Researcher: The target is a transglycosylase SLT domain-containing protein from Halomonas, possibly just one domain of it, and the binder is a 79-residue minibinder.

Target sequence: MRQWAARMHAPLSRFISDAGQRDALLTRLYQEARLAGLPPSLILALIEVESAFRPDAVSSAGATGLMQIMPFWVAELGLPIDDLTDPHRNLRYGCTILAHYLAVESGDFTRALARYNGSLGNTWYPERVLRVWQSAWR

Starting binder: DDFDDLSPEEKKRRAEKRLRKYYKKHRDRLERLGISEEDFISKENYEKLRKDPELFLAINNILDAFGVNPEDFWEELLQ

The predicted pose of the binder on its target:
Amino acid sequence: MRQWAARMHAPLSRFISDAGQRDALLTRLYQEARLAGLPPSLILALIEVESAFRPDAVSSAGATGLMQIMPFWVAELGLPIDDLTDPHRNLRYGCTILAHYLAVESGDFTRALARYNGSLGNTWYPERVLRVWQSAWR
Amino acid sequence: DDFDDLSPEEKKRRAEKRLRKYYKKHRDRLERLGISEEDFISKENYEKLRKDPELFLAINNILDAFGVNPEDFWEELLQ
């Protein structure tokens, strides 16, 4: 984890200038990705594509936070209330949801990412996330 | 954290008690998944739990509520 986090500080500095904030995010993200069985650097790539690391981002459709979680997931998963602008909570939902789609697609990252974005039959989103993963976050 | 003066082991014990209560409330669903109360949170059931987003999120949220780090909890269990 510490060696991985050290490598990720430089590319993350494009989005978060404060080193303490970068370290806190990288530590939490690593834990949440590992908890869900996902590669941590993939989650960084997804967050770059989804929100550019803005924890308060809200789309016109209501997708919220780092991983752009739709609020219906809070209700769908039987939780009373959660704050999707809190990075810890957002990462918990996003990693859980992506891991679910990965299991549904038998480990196919392209198909899982397509489900995550809701863009079945369109490869622009998975291709963008995977390209960013290979170029910036590997 | 409301539980600062509790040991990590006591926090874990309280979380596990809450998880048993969760099982009893959701027994019908969990039994249909082939998960028994006595081995609910176990190495044997980990993959079943992880693949079910509602269950996995609920378990990890309970762990958080009691100050138990979920990654550490699962790593210890899976050893």

What is the site like?

Modeller: It is mostly helical, with the target's L35, L77, Y93 and H100 offering surfaces to rest against, and R89 and R92 supplying positive charge. The binder meets it mainly through helix 3. All structures and outcomes here are computed, and no experiment backs them. Each trial modifies the best design so far, the parent, and is compared with it.

Researcher: What happens with R50->Y and L57->A?

Modeller: The pair ranks lower, and the binder can no longer be placed reliably. The parent's R50, in helix 2, only grazes the target's A36, whereas L57, in helix 3, rests against L77, R92 and Y93. Alanine is probably too short to fill that space, though either substitution could be responsible.

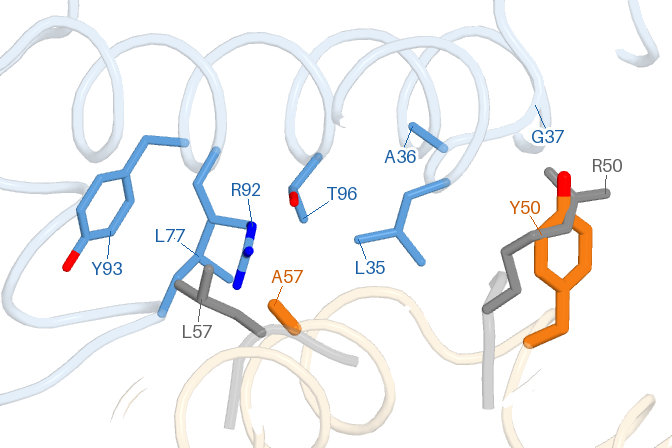
L57->A and R50->Y near the target's A36, L77, R92 and Y93, with old side chains gray, new ones orange and target residues blue. Only one of the repeated predictions is pictured each time, with dashes for its possible hydrogen bonds; a bond that most other predictions lack is treated as absent in the text.

Researcher: And E54->Q with L57->Y?

Modeller: It comes out behind in the prediction, again without a trustworthy pose. The parent's E54, also in helix 3, lies against the target's L77. Glutamine keeps its size and removes its charge, while tyrosine may be too bulky for leucine's place. Their effects can't be separated.

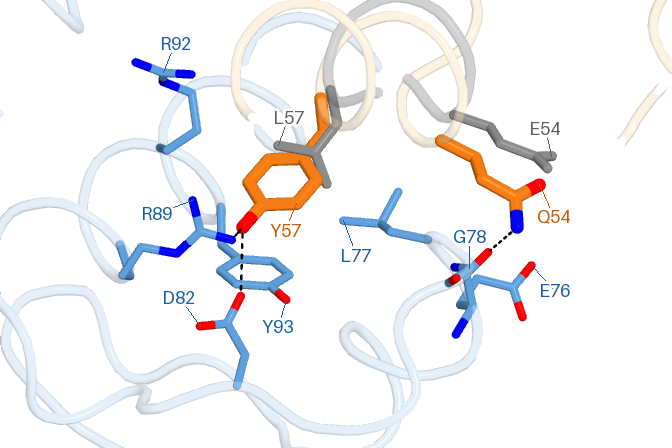
L57->Y and E54->Q with the target's L77, R89, R92 and Y93.

Researcher: What about L57->Q alone?

Modeller: It ranks about level, so the starting design remains the parent. The pose changes, however: Q57 leaves leucine's partners and just brushes the target's N117 and G118. The tie therefore doesn't show that a polar side chain suits the original spot.

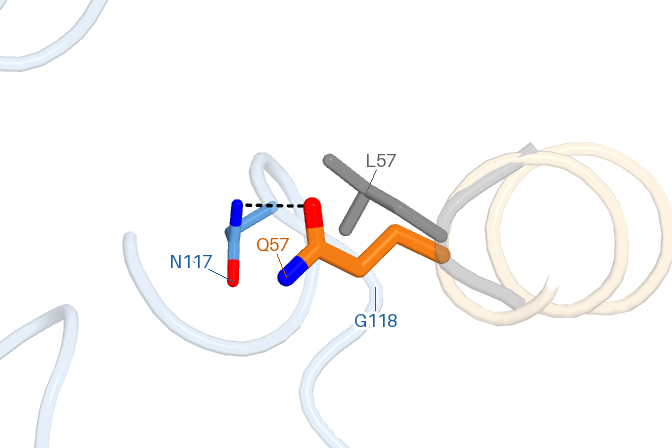
L57->Q near the target's N117 and G118, with the old binder laid onto the new pose.

Researcher: How do R50->K and E71->R fare?

Modeller: They are predicted to bind worse, and the placement becomes uncertain. The parent's R50 skims the target's A36, and E71, in helix 4, skims Q31, R34 and L35. An arginine near R34 could be repelled, but that is a guess with both positions changed.

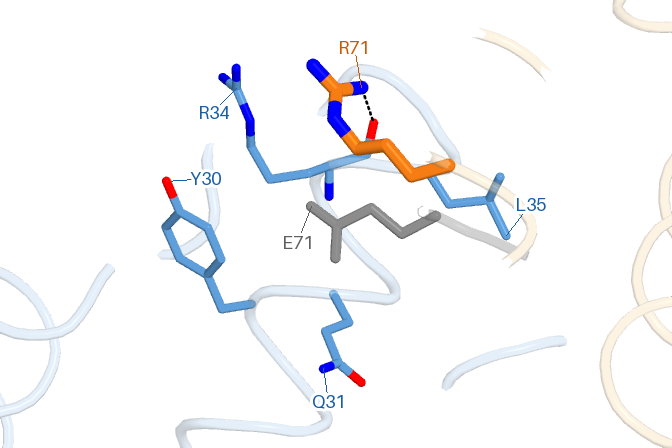
E71->R beside the target's Y30, Q31, R34 and L35.

Researcher: And K51->N with N60->Q?

Modeller: This trial ranks lower, with no dependable pose. The parent's K51, in helix 2, has only glancing contact with the target's H100 and A103, while N60, in helix 3, sits against L35 and R92. The longer glutamine may fit poorly there, though it isn't tested alone.

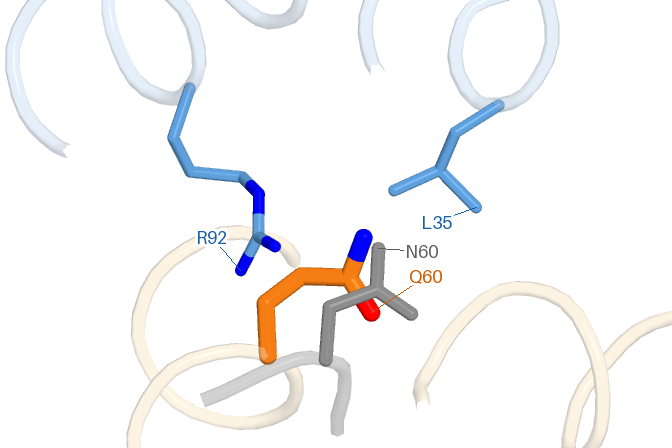
N60->Q with the target's L35 and R92.

Researcher: What do P53->M and E54->S do?

Modeller: They come out ahead in the prediction and form the new parent. In helix 3, P53 reaches only the target's H100, but methionine extends across W73, L77, T96, I97 and H100. Its flexible, nonpolar side chain suits that largely hydrophobic patch. Serine keeps just a light touch on L77, so M53 is the likelier contributor, although the pair is judged together.

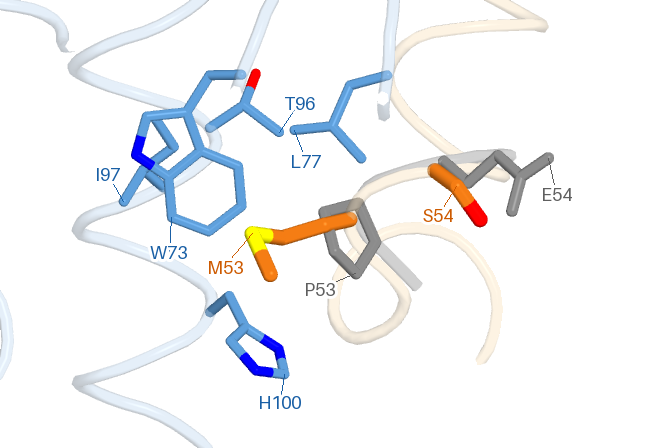
P53->M and E54->S among the target's W73, L77, T96, I97 and H100.

Researcher: What about E71->Y?

Modeller: It ranks higher and is carried forward. The parent's glutamate lies against the target's Q31; tyrosine covers both Q31 and R34, and the binder's N69 gains a hydrogen bond to Q31. A flat ring offers a broad face to long polar side chains, which plausibly explains the gain.

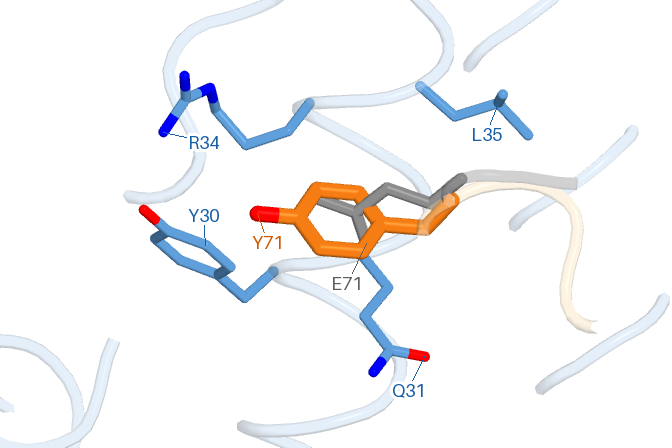
E71->Y beside the target's Y30, Q31, R34 and L35.

Researcher: And L57->I together with N61->D?

Modeller: The design is predicted to bind better, so both are kept. Isoleucine retains the target's R92 and Y93 and exchanges L77 for L79 and T96. One turn along helix 3, N61's hydrogen bond to R89 gives way to salt bridges from aspartate to R89 and R92. The binder's D64 loses its own bridge to R89, while Y71 picks up Y30. Either the reshaped packing or the added charge could account for the result.

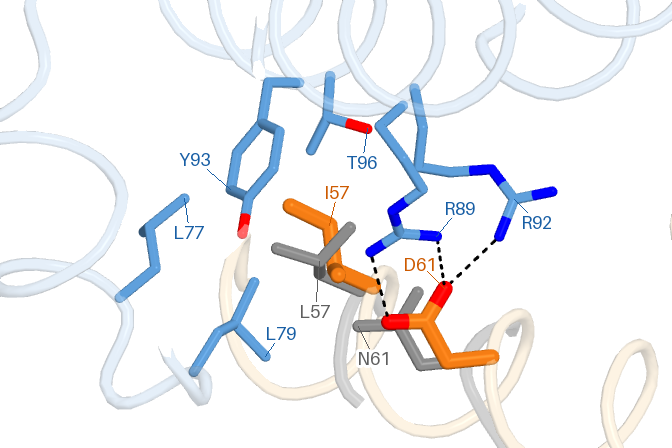
L57->I and N61->D with the target's L77, L79, R89, R92, Y93 and T96.

Researcher: What does D61->G do?

Modeller: It ranks far lower. Both of D61's salt bridges disappear, leaving glycine in faint contact with the target's R92, and the return of the binder's D64 to R89 doesn't compensate. The position appears to need a side chain that engages the arginines. Glycine may also weaken the helix.

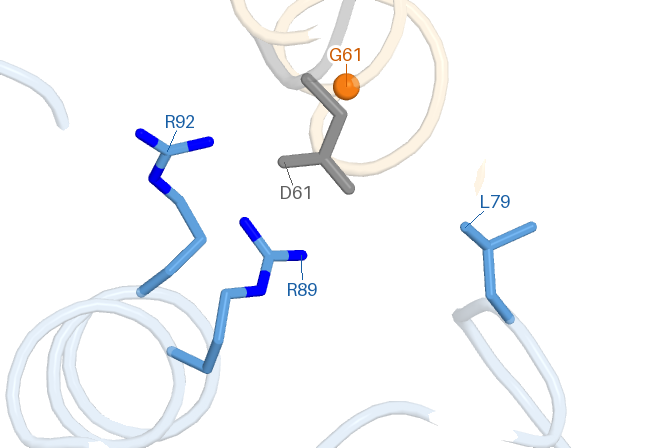
D61->G near the target's L79, R89 and R92.

Researcher: How about S54->F and F56->T?

Modeller: That pair comes out behind in the prediction. Phenylalanine at 54 adds the target's L79 to serine's contact with L77. But F56, in helix 3, leans on L35, and threonine meets T96 instead. The binder's N60 also loses L35, and K51 loses A103. Uncovering the hydrophobic L35 may cost more than the new ring gains.

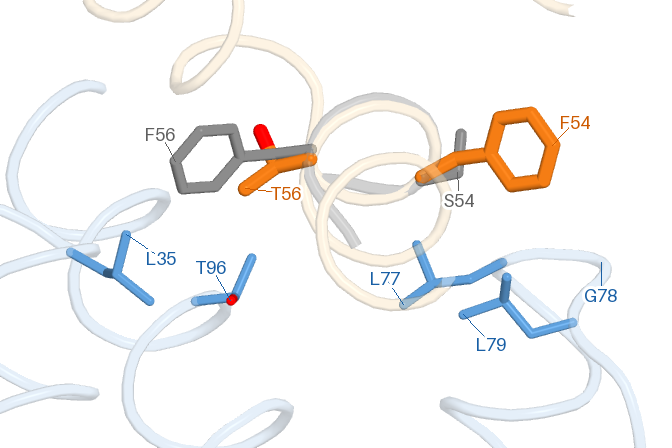
S54->F and F56->T with the target's L35, L77, L79 and T96.

Researcher: And M53->P with D64->K?

Modeller: The predicted binding is far worse, and no credible pose remains. Proline cannot match methionine's reach over the patch around the target's W73 and I97. The parent's D64, in helix 3, hydrogen-bonds to H88 and forms a salt bridge with R92, so lysine would put like charges together. Both changes plausibly hurt.

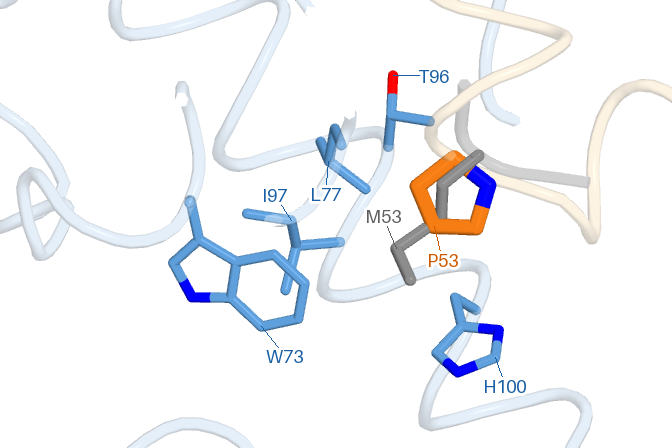
M53->P with the target's W73, L77, T96, I97 and H100.

Researcher: What happens with Y46->F and D61->N?

Modeller: The variant ranks higher and becomes the parent. In helix 2, Y46 hydrogen-bonds to the backbone of the target's L35, whereas phenylalanine only brushes that residue. Asparagine replaces D61's salt bridges with hydrogen bonds to R89 and R92 and lies against R89. The binder's N60 gains a backbone hydrogen bond to R92, though N60 and P70 lose L35, and K51 loses A103. These mixed changes don't clearly explain the gain, but they suggest that position 61 can do without a charge.

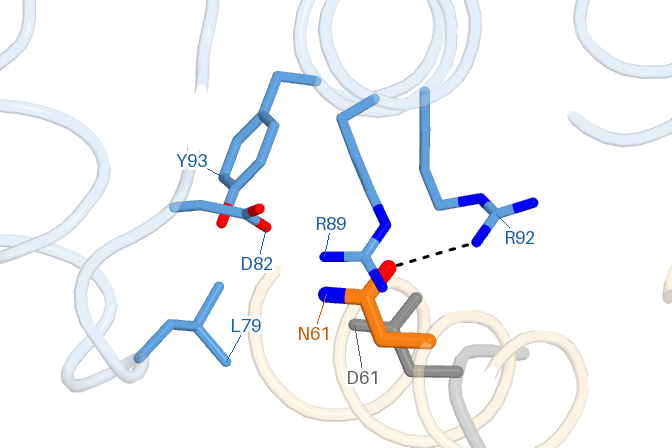
D61->N with the target's L79, D82, R89, R92 and Y93.

Researcher: And R18->A with S36->G?

Modeller: The ranking is essentially unchanged, and the parent stays. The binder's position 18 is in helix 1 and 36 is in a loop, and neither has lasting contact with the target before or after.

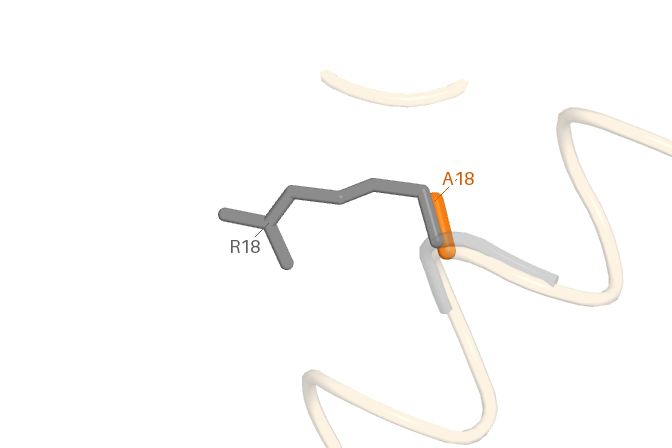
R18->A, with no target residue close enough to draw.

Researcher: What about I57->Y and D64->R?

Modeller: They fall far behind in the prediction, leaving the pose unresolved. The parent's I57 nestles among the target's L79, R92, Y93 and T96, where tyrosine may be too large. D64 forms salt bridges with R28 and R92, which arginine would be expected to repel. This echoes the earlier trials with tyrosine at 57 and lysine at 64, though none isolates those substitutions.

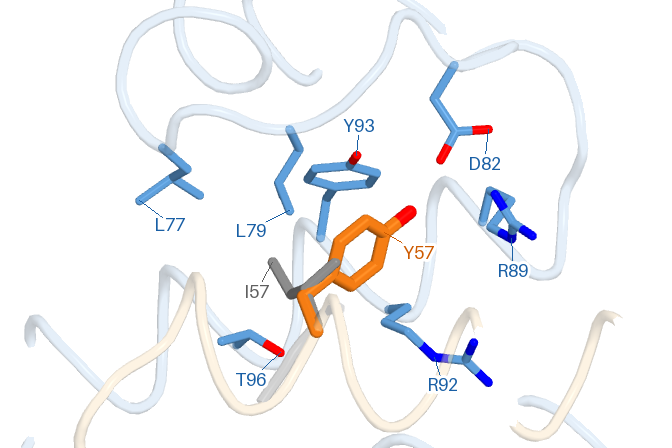
I57->Y among the target's L79, R92, Y93 and T96, with the variant laid onto the parent's pose.

Researcher: How do K51->S and A58->G fare?

Modeller: They rank about the same and aren't adopted. The binder's 51 has no persistent contact as either residue, and 58, in helix 3, just skims the target's L79 in both designs. The binder's R50 loses its hydrogen bond to the backbone of A36, with little apparent cost.

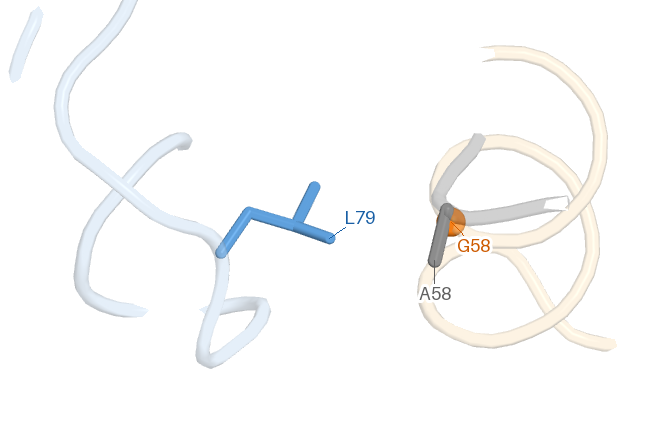
A58->G near the target's L79.

Researcher: And F46->Y with Y71->I?

Modeller: This design ranks far lower. Tyrosine at 46 loses phenylalanine's light contact with the target's L35 and doesn't recover the earlier hydrogen bond. Isoleucine at 71 keeps Q31 and R34 and adds L35, while the binder's I57 gains L77 and N60 regains L35. However, N69 loses its hydrogen bond to Q31, R50 and N61 lose their packing against A36 and R89, and D64 comes near the target's like-charged E32. Since earlier parents tolerate Y46, I suspect the loss of the ring at 71, without proof.

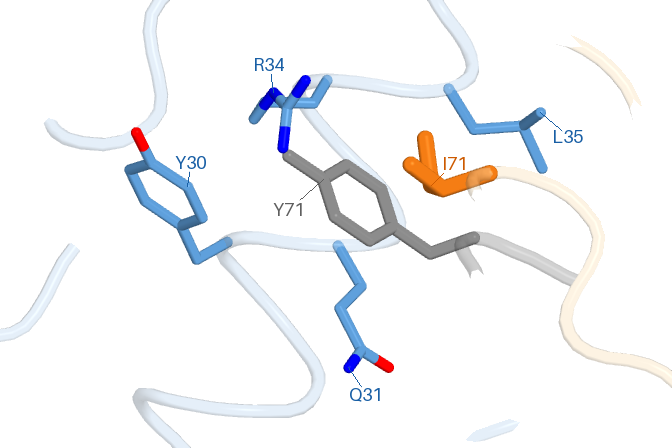
Y71->I beside the target's Y30, Q31, R34 and L35.

Researcher: What does R32->K do?

Modeller: It makes no real difference to the ranking, so the parent stands. This binder position, in helix 1, keeps its charge and has no sustained contact with the target either way.

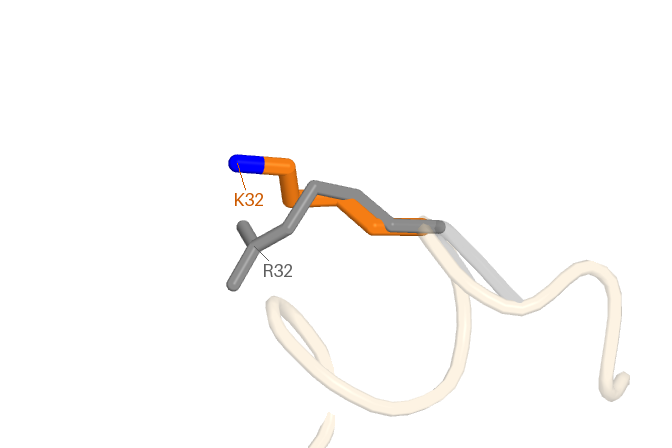
R32->K, with no target residue within drawing range.

Researcher: Which design is best overall?

Modeller: The one carrying Y46->F, P53->M, E54->S, L57->I and E71->Y, with position 61 back at asparagine. It ranks far higher than the start, and its interface is predicted with confidence.

Final binder: DDFDDLSPEEKKRRAEKRLRKYYKKHRDRLERLGISEEDFISKENFEKLRKDMSLFIAINNILDAFGVNPYDFWEELLQ

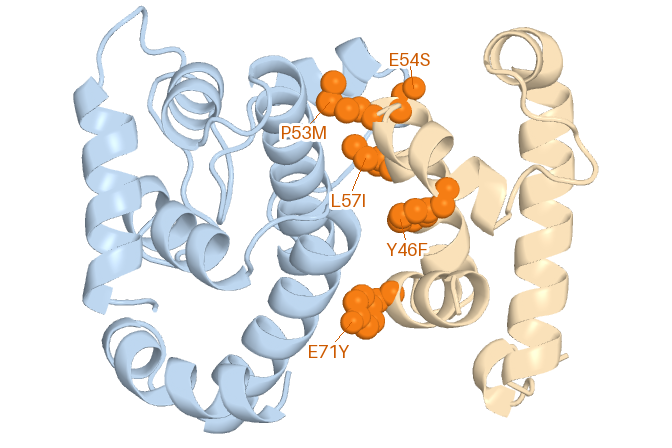
The whole final complex, with the target pale blue, the binder pale orange and side chains that differ from the start as orange spheres.

Researcher: So what does this target want from a binder?

Modeller: The predictions favor a helix 3 that combines nonpolar packing with partners for the target's arginines. That means a long hydrophobic side chain such as M53 over the target's W73, L77, T96, I97 and H100, and a medium aliphatic one such as I57 among L79, R92, Y93 and T96. The binder's N60 meets R92, asparagine or aspartate at 61 engages R89 and R92, and an acidic D64 pairs with R28 and R92.

Alongside that helix, they favor an aromatic Y71 against the target's Q31 and R34, supported by the binder's N69, with F56 and W74 covering L35 and R50 resting at A36.

The clearest thing to avoid is glycine at 61. Paired substitutions also warn, less firmly, against alanine or tyrosine at 57, positive charge at 64 or 71, and giving up M53, F56 or Y71. The changes tried away from the interface make little predicted difference.